Interviewer: The target is Wound-induced protein 1, with this sequence: MASTEISTANEKIYESSSDLIIVQNKATVEKLYKALSQGLALETVADLVATDLEYWFHGPPRCHHMMRVLTGESQADSVPFRFEPRSVTPIGGACVIAEGWEGAKAYWVHVWTVKDGVITQFREYFNTWLTVSDLQSPAVNGWDVSTGHRSLSTVWQSMPRDLFRRSLPSLLLAI

The starting minibinder has this sequence: MSEESRRRLKEIANAIFDLAIEVRQFAAAAKEYRQRELSEFLRYVEKQLRAFSQAIREVIKEEQ

Predicted structure:
């Protein structure tokens, strides 16, 4: 009786700690989008983003919209690009994925990496079918080497609306 | 300054900013491949390019 209860309590503590990190990472990313939607000054989000933020971009030229905002680049000549996510999904202990539309023609996906409450990496995709997979350890049971197959599990898939009928490029992100 | 010249300078500033962001991506790649000194140099280049882009925008504002 007592050892079973202790074991159960330990499992709850570990699960609560993992769930807390996941919730905190999601909240960090949501706080960024909320501040931007409210037109708040960059100083209000400076603590959320690393000064050495790593950035990766997959889209047409002149579509570095989020980096213009994060670097304080002037937007005097253009209508601001609004990032209102339709979903914000934490993946594992470090990754948060947001997606949405700006108008009818710009489907965007953001992949944020969060460490200790600070965003350290950012990937931005425009008009792309993105599949995100978890690379399992190649040392586990050696099963990847013998078959020529790596065991990949899809942990997130972009979900453009059914009304989007045009062929889009497809990319795979392994995290 | 004419409206055409103003428009062209704004396009130049935008192009410099886009180039700065491309350099930043190379800095991230260099860091991933553990080329720390190259990554730091590329970050410096990126910051200079963004400063040039901003300087052009300030010139445009002063001519209004």
């Amino acid at each position: 009786m007592a050892s079973t209860e202790i074991s159960t309590a330990n499992e709850k503590i570990y699960e609560s700690s993992s769930d807390l990190i996941i919730v905190q990472n999601k909240a960090t990313v949501e706080k960024l989008y909320k501040a931007l939607s409210q037109g708040l000054a960059l100083e209000t989000v400076a603590d959320l983003v690393a000064t050495d933020l790593e950035y990766w971009f997959h889209g047409p030229p002149r579509c570095h919209h989020m980096m213009r905002v994060l670097t304080g680049e002037s937007q005097a000549d253009s209508v601001p690009f609004r990032f209102e996510p339709r979903s914000v999904t934490p993946i594992g202990g470090a990754c948060v994925i947001a997606e949405g539309w700006e108008g009818a023609k710009a489907y965007w996906v953001h992949v944020w990496t969060v460490k200790d409450g600070v965003i350290t990496q950012f990937r931005e995709y425009f008009n792309t079918w993105l599949t995100v997979s978890d690379l399992q350890s190649p040392a586990v049971n050696g099963w990847d080497v013998s078959t020529g197959h790596r065991s990949l599990s899809t942990v997130w898939q972009s979900m453009p609306r059914d009304l989007f009928r045009r062929s889009l490029p497809s990319l795979l992100l392994a995290i | 300054m004419s409206e055409e010249s103003r428009r062209r300078l704004k396009e130049i500033a935008n192009a410099i900013f886009d180039l700065a962001i491309e350099v930043r991506q190379f800095a991230a790649a260099a860091k991933e491949y553990r080329q720390r000194e190259l990554s730091e140099f590329l970050r410096y280049v990126e910051k200079q390019l963004r400063a040039f882009s901003q300087a052009i925008r300030e010139v445009i504002k002063e001519e209004q």

Designer: All the structures and outcomes here are computed predictions, and none is a laboratory measurement.

Interviewer: The first design puts R43F in the binder's second helix. How does it fare?

Designer: It comes out behind in the prediction, so the starting sequence remains the baseline, our best design so far. An aromatic ring replaces a positive charge, but neither version is placed reliably on the target, so contacts cannot explain the difference.

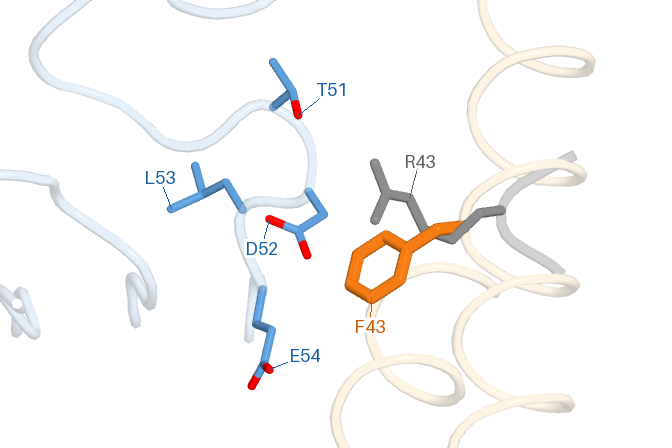
R43F near target residues Thr51, Asp52, Leu53 and Glu54, with the old side chain in gray, the new one in orange and the target's residues in blue. Each close-up shows one of several predicted models, with close polar atoms joined by dashes; the description keeps to bonds found in a majority of the models.

Interviewer: What about F17E, in the first helix?

Designer: It is predicted to be harmful. A large hydrophobic side chain becomes an acid, though with no settled binding position I cannot say what either faces.

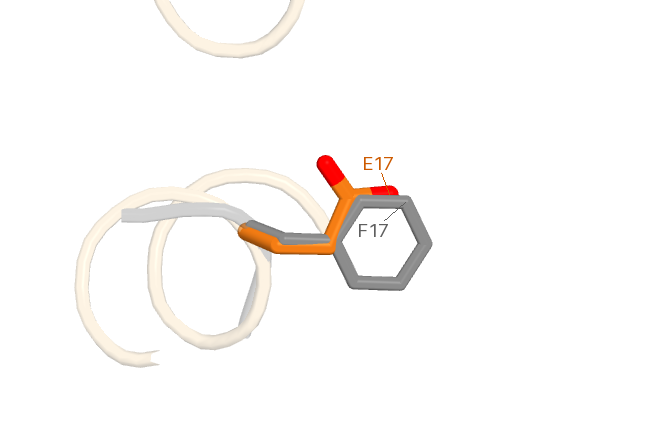
F17E with the old binder overlaid on the new, and no target residue near enough to draw.

Interviewer: And F17L together with I21V?

Designer: That pair also falls behind in the prediction. Both first-helix positions stay hydrophobic while shrinking, and the placement remains too uncertain to suggest a cause.

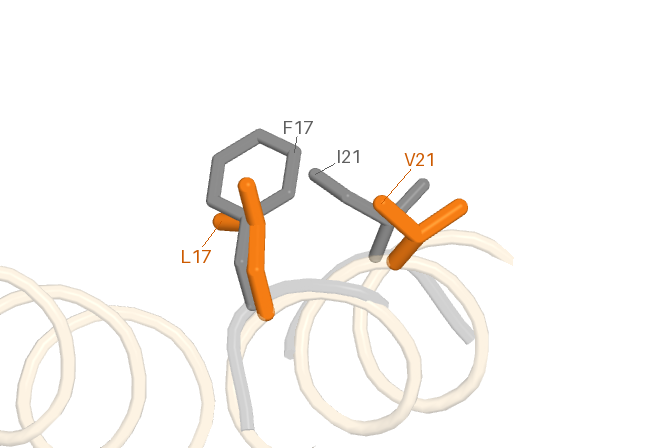
F17L and I21V with the two binders superimposed, and no target residue within drawing range.

Interviewer: What does N14D do?

Designer: It is predicted to be harmless, with no real gain, so the baseline stays. An amide on the first helix becomes an acid of similar size, and the binder still has no dependable position.

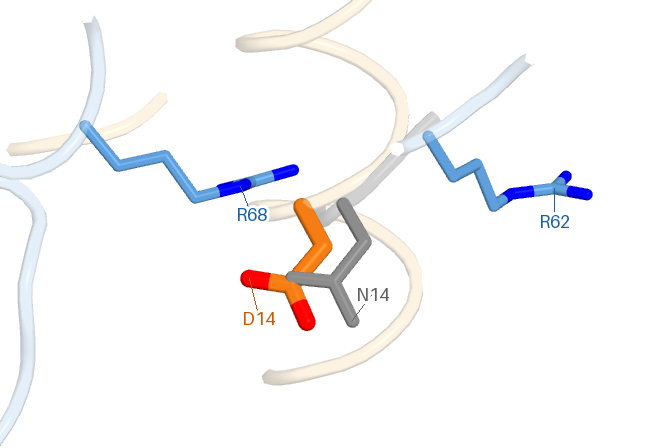
N14D beside the target's Arg62 and Arg68.

Interviewer: How about E22K with Q25N?

Designer: The design comes out behind in the prediction. It reverses a charge and shortens an amide on the first helix, but there are no trustworthy contacts to interpret.

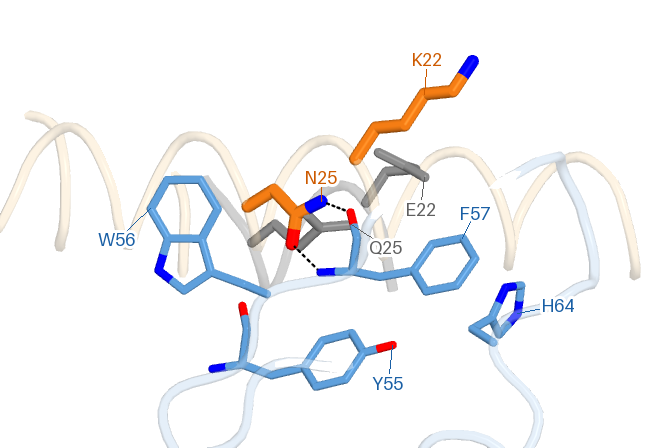
Q25N and E22K with the target's Tyr55, Trp56, Phe57 and His64.

Interviewer: What happens when K31R is combined with R43F?

Designer: This comes out ahead in the prediction, and both mutations enter the baseline. The binder now has a well-defined position. Its Arg31, on the first helix, forms salt bridges with the target's loop residue Asp52 and strand residue Glu54, while its Phe43 rests against Asp52. Since R43F alone is unfavorable, Arg31 appears to make the difference, at least alongside Phe43. Arginine's broad charged group may span neighboring acids better than lysine's amine.

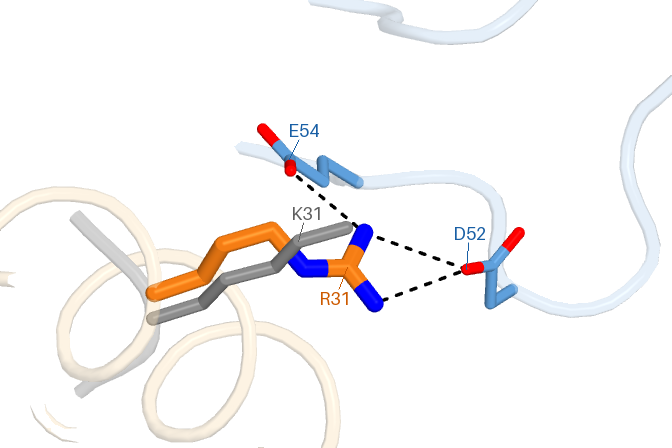
K31R next to the target's Asp52 and Glu54.

Interviewer: From that baseline, what do R50M and S53I do?

Designer: Together they are predicted to be harmful. On the baseline's second helix, Arg50 lies against the target's Thr71 and Ser53 grazes its Glu73. With hydrophobic replacements, the placement becomes uncertain again. Removing a positive charge near an acid may be costly, but the two mutations cannot be separated.

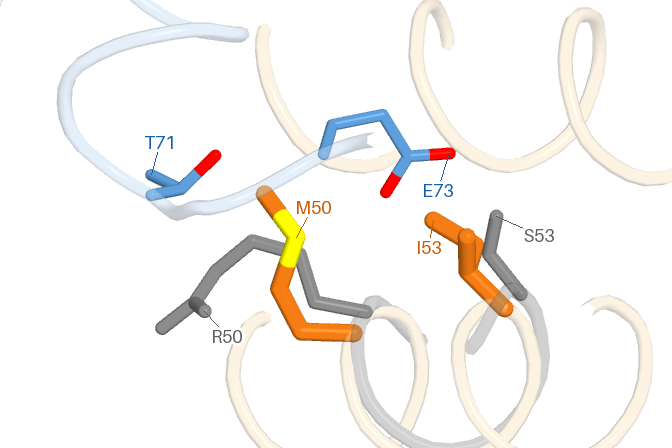
R50M and S53I overlaid on the baseline, with the target's Thr71 and Glu73.

Interviewer: How does F17E fare in this background?

Designer: It comes out far behind in the prediction. The binder's Phe17 sits against the target's Arg68 and Glu73, whereas the glutamate version finds no clear seat. It probably loses the ring's packing surface and brings a negative charge too near Glu73.

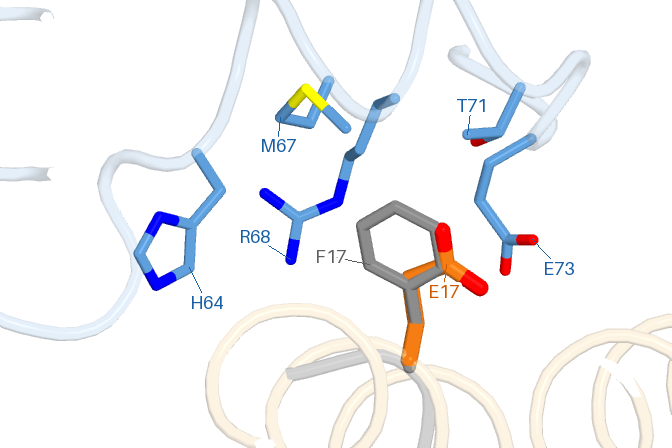
F17E overlaid on the baseline among the target's His64, Met67, Arg68, Thr71 and Glu73.

Interviewer: And K10P with E22R?

Designer: They are predicted to be very harmful. The binder's Lys10 only brushes the target's Asp77, and its Glu22 has no consistent partner, so lost contacts hardly explain why the complex becomes ill-defined. Proline may disrupt the first helix because it lacks a backbone hydrogen-bond donor, though the charge reversal could also contribute.

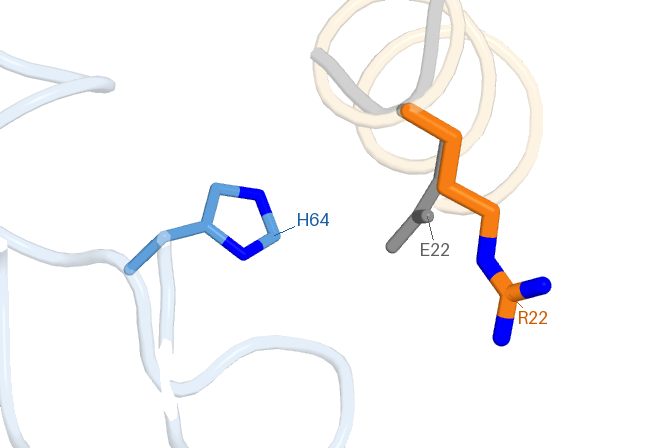
E22R shown with the target's His64.

Interviewer: What about A28Q plus F43L?

Designer: The prediction puts it behind the baseline. The binder's Ala28 fits against Glu54 and Trp56 on the target's strand, and its Phe43 meets the target's Asp52. The new design cannot be placed with confidence. Glutamine may be too long for that space, or leucine may replace the ring poorly.

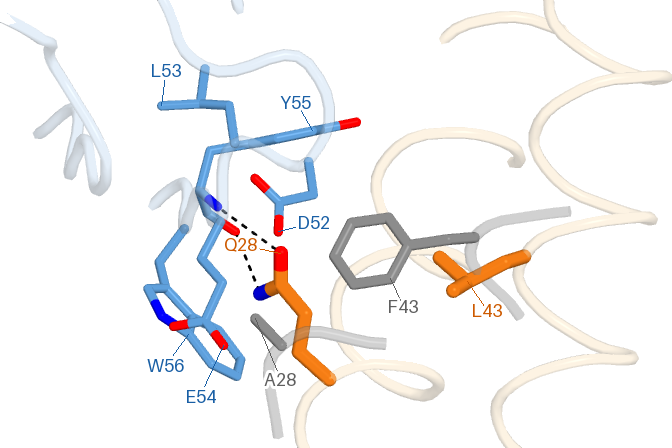
A28Q and F43L along the target's stretch from Asp52 to Trp56.

Interviewer: How do I21S and S53N turn out?

Designer: This pair is predicted to be harmful. The binder's Ile21 nestles among the target's Tyr55, His64 and Met67, while its Ser53 makes only glancing contact with the target. No reliable arrangement survives the change. A small polar serine plausibly suits those rings and the methionine poorly, although it is not tried alone.

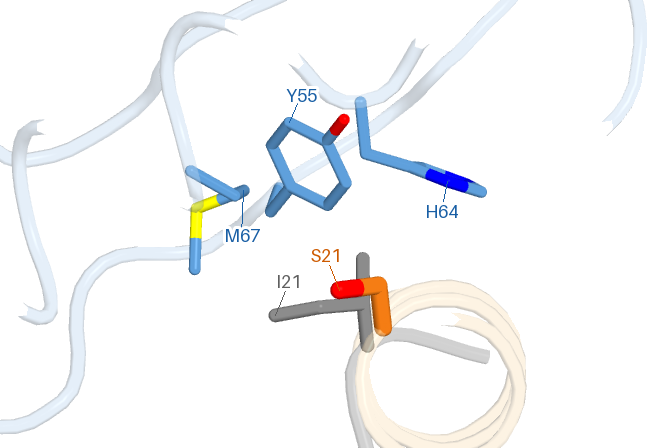
I21S facing the target's Tyr55, His64 and Met67.

Interviewer: What comes of D18N with A29N?

Designer: It lands far behind in the prediction. The binder's Asp18 makes salt bridges to the target's Arg62 and Arg68, and its Ala29 just reaches the target's Trp56. Afterward the binding position is unresolved. Neutralizing an acid beside those arginines is a likely cost, but asparagine also favors helices less than alanine does.

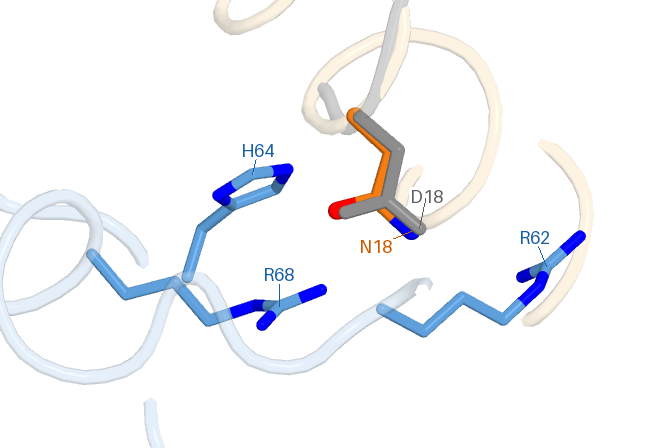
D18N overlaid on the baseline, with the target's Arg62, His64 and Arg68.

Interviewer: And I21W with R50T?

Designer: That combination is predicted to be strongly harmful. It alters the side chains meeting the target's Tyr55, His64 and Met67 patch and its Thr71, and leaves no dependable placement. Tryptophan may overfill isoleucine's space, and threonine lacks arginine's reach and charge. Either could be responsible.

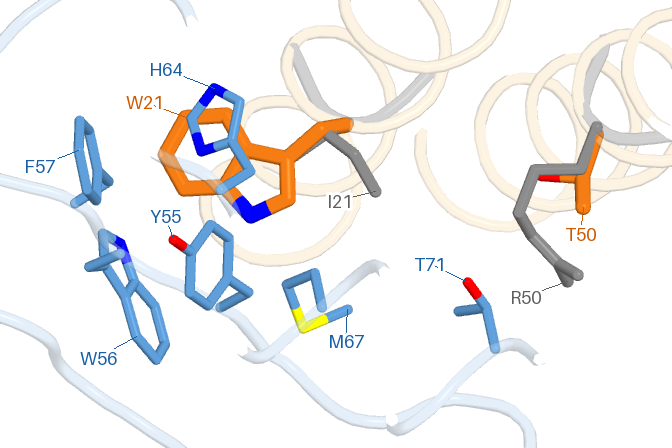
I21W and R50T overlaid on the baseline, with target residues including Tyr55, His64, Met67 and Thr71.

Interviewer: What do E32R and R57D do?

Designer: They come out behind in the prediction. The binder's Glu32 skims the target's Trp56, while its Arg57, on the second helix, lies against the target's Glu73 in a salt bridge. With both charges reversed, the docking is uncertain. Repulsion between the new aspartate and Glu73 is a reasonable guess, though E32R may share the blame.

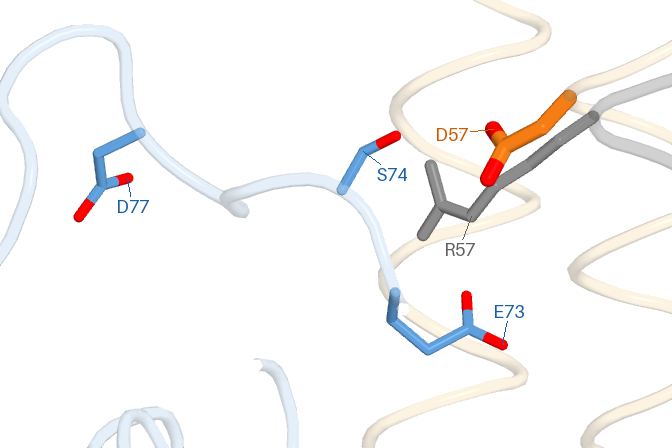
R57D near the target's Glu73, Ser74 and Asp77.

Interviewer: What about A28S by itself?

Designer: It comes out far ahead in the prediction and joins the baseline. The binder's Ser28 keeps alanine's packing against the target's Glu54 and Trp56, and adds a hydrogen bond to the backbone of Tyr55 between them. Serine seems small enough to fit where glutamine may not, while offering the strand a hydroxyl. The binder also shifts position, so the gain may go beyond that bond.

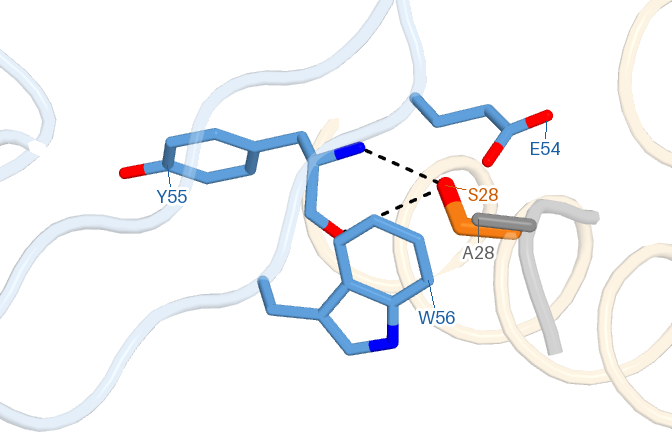
A28S against the target's Glu54, Tyr55 and Trp56.

Interviewer: How does I21A with Q54R compare?

Designer: The pair is predicted to be helpful, and both are carried forward. On the second helix, Gln54 scarcely reaches the target's Glu73, but Arg54 forms a salt bridge with it. The binder's Ala21 retains contact with the target's His64 while losing Tyr55 and Met67.

Elsewhere, the binder's Asn14 gains a backbone hydrogen bond with the target's Arg68, and its Phe17 and Asp18 settle against the target's Met67 and His64, respectively. Asp18 loses its bridge to the target's Arg62, and the binder's Arg57 stops packing against Glu73. The new salt bridge may outweigh the thinner packing at position 21, but neither mutation is isolated.

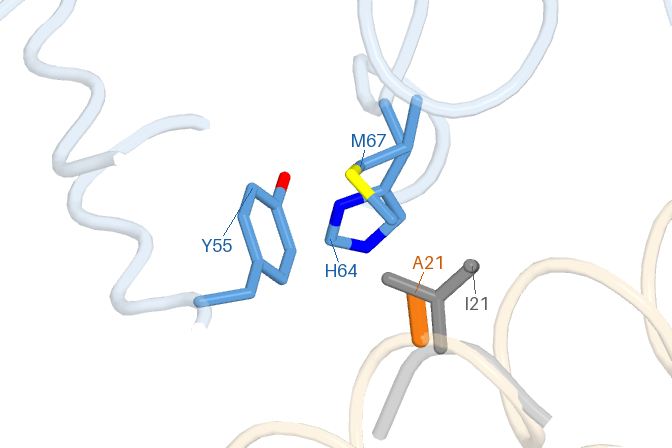
I21A with the target's Tyr55, His64 and Met67.

Interviewer: And A21M from there?

Designer: It comes out ahead in the prediction and becomes the baseline. Where alanine reaches only the target's His64, Met21 also meets Tyr55 and Met67. A flexible hydrophobic chain probably fills this patch more fully, without tryptophan's bulk, though methionine is never compared directly with isoleucine.

Nearby, the binder's Asn14 now leans on the target's Arg62 and trades its backbone hydrogen bond with Arg68 for another hydrogen bond to that residue. The binder's Phe17 moves from Met67 to His64, which its Asp18 no longer packs against.

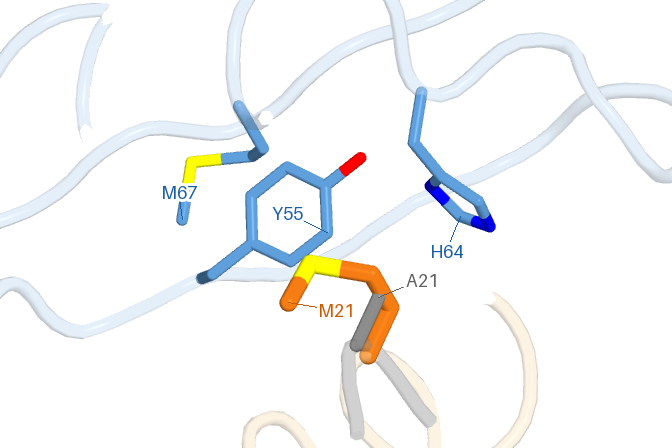
A21M among the target's Tyr55, His64 and Met67.

Interviewer: Which design is best overall?

Designer: That last one, carrying I21M, A28S, K31R, R43F and Q54R. It comes out far ahead of the start in the prediction, with a confidently modelled interface. Its sequence is: MSEESRRRLKEIANAIFDLAMEVRQFASAAREYRQRELSEFLFYVEKQLRAFSRAIREVIKEEQ

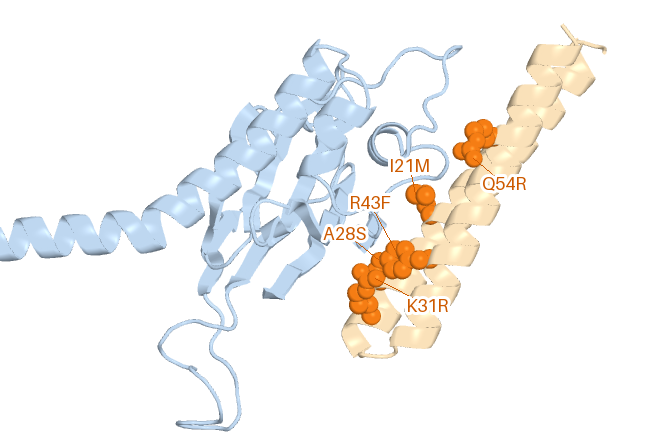
The whole final complex, with the target in pale blue, the binder in pale orange and side chains that differ from the start as orange spheres.

Interviewer: So what does this target want from a binder?

Designer: The predictions favor a first helix that matches several kinds of surface. At one end, they favor arginine at binder position 31 for the target's Asp52 and Glu54, and a small serine at 28 to bond with the strand's backbone. In the final model, the binder's Arg24 also bonds to the target's backbone at Thr51 and Leu53, as its Gln25 does at Phe57.

In the middle, they favor hydrophobic packing: methionine at 21 against the target's Tyr55, His64 and Met67, and phenylalanine at 17 against its His64, Arg68 and Glu73. Further along, the modelled pairings are polar, with the binder's Asp18 meeting the target's Arg62, Asn14 meeting Arg68 and Gln75, and Lys10 meeting Asp77.

On the second helix, they favor positive charge facing the target's Glu73, supplied by Arg50 and Arg54. The binder's Phe43 covers the target's Asp52 without evidence of a benefit on its own, and its Arg57 ends up close to the like charge of the target's Arg68, so those choices are less certain.

The clearest thing to avoid is an acid at 17. With the caution that these come from paired mutations, the predictions also disfavor proline in the first helix, neutralizing Asp18, serine or tryptophan at 21, glutamine at 28, and removing the arginines near the target's Glu73.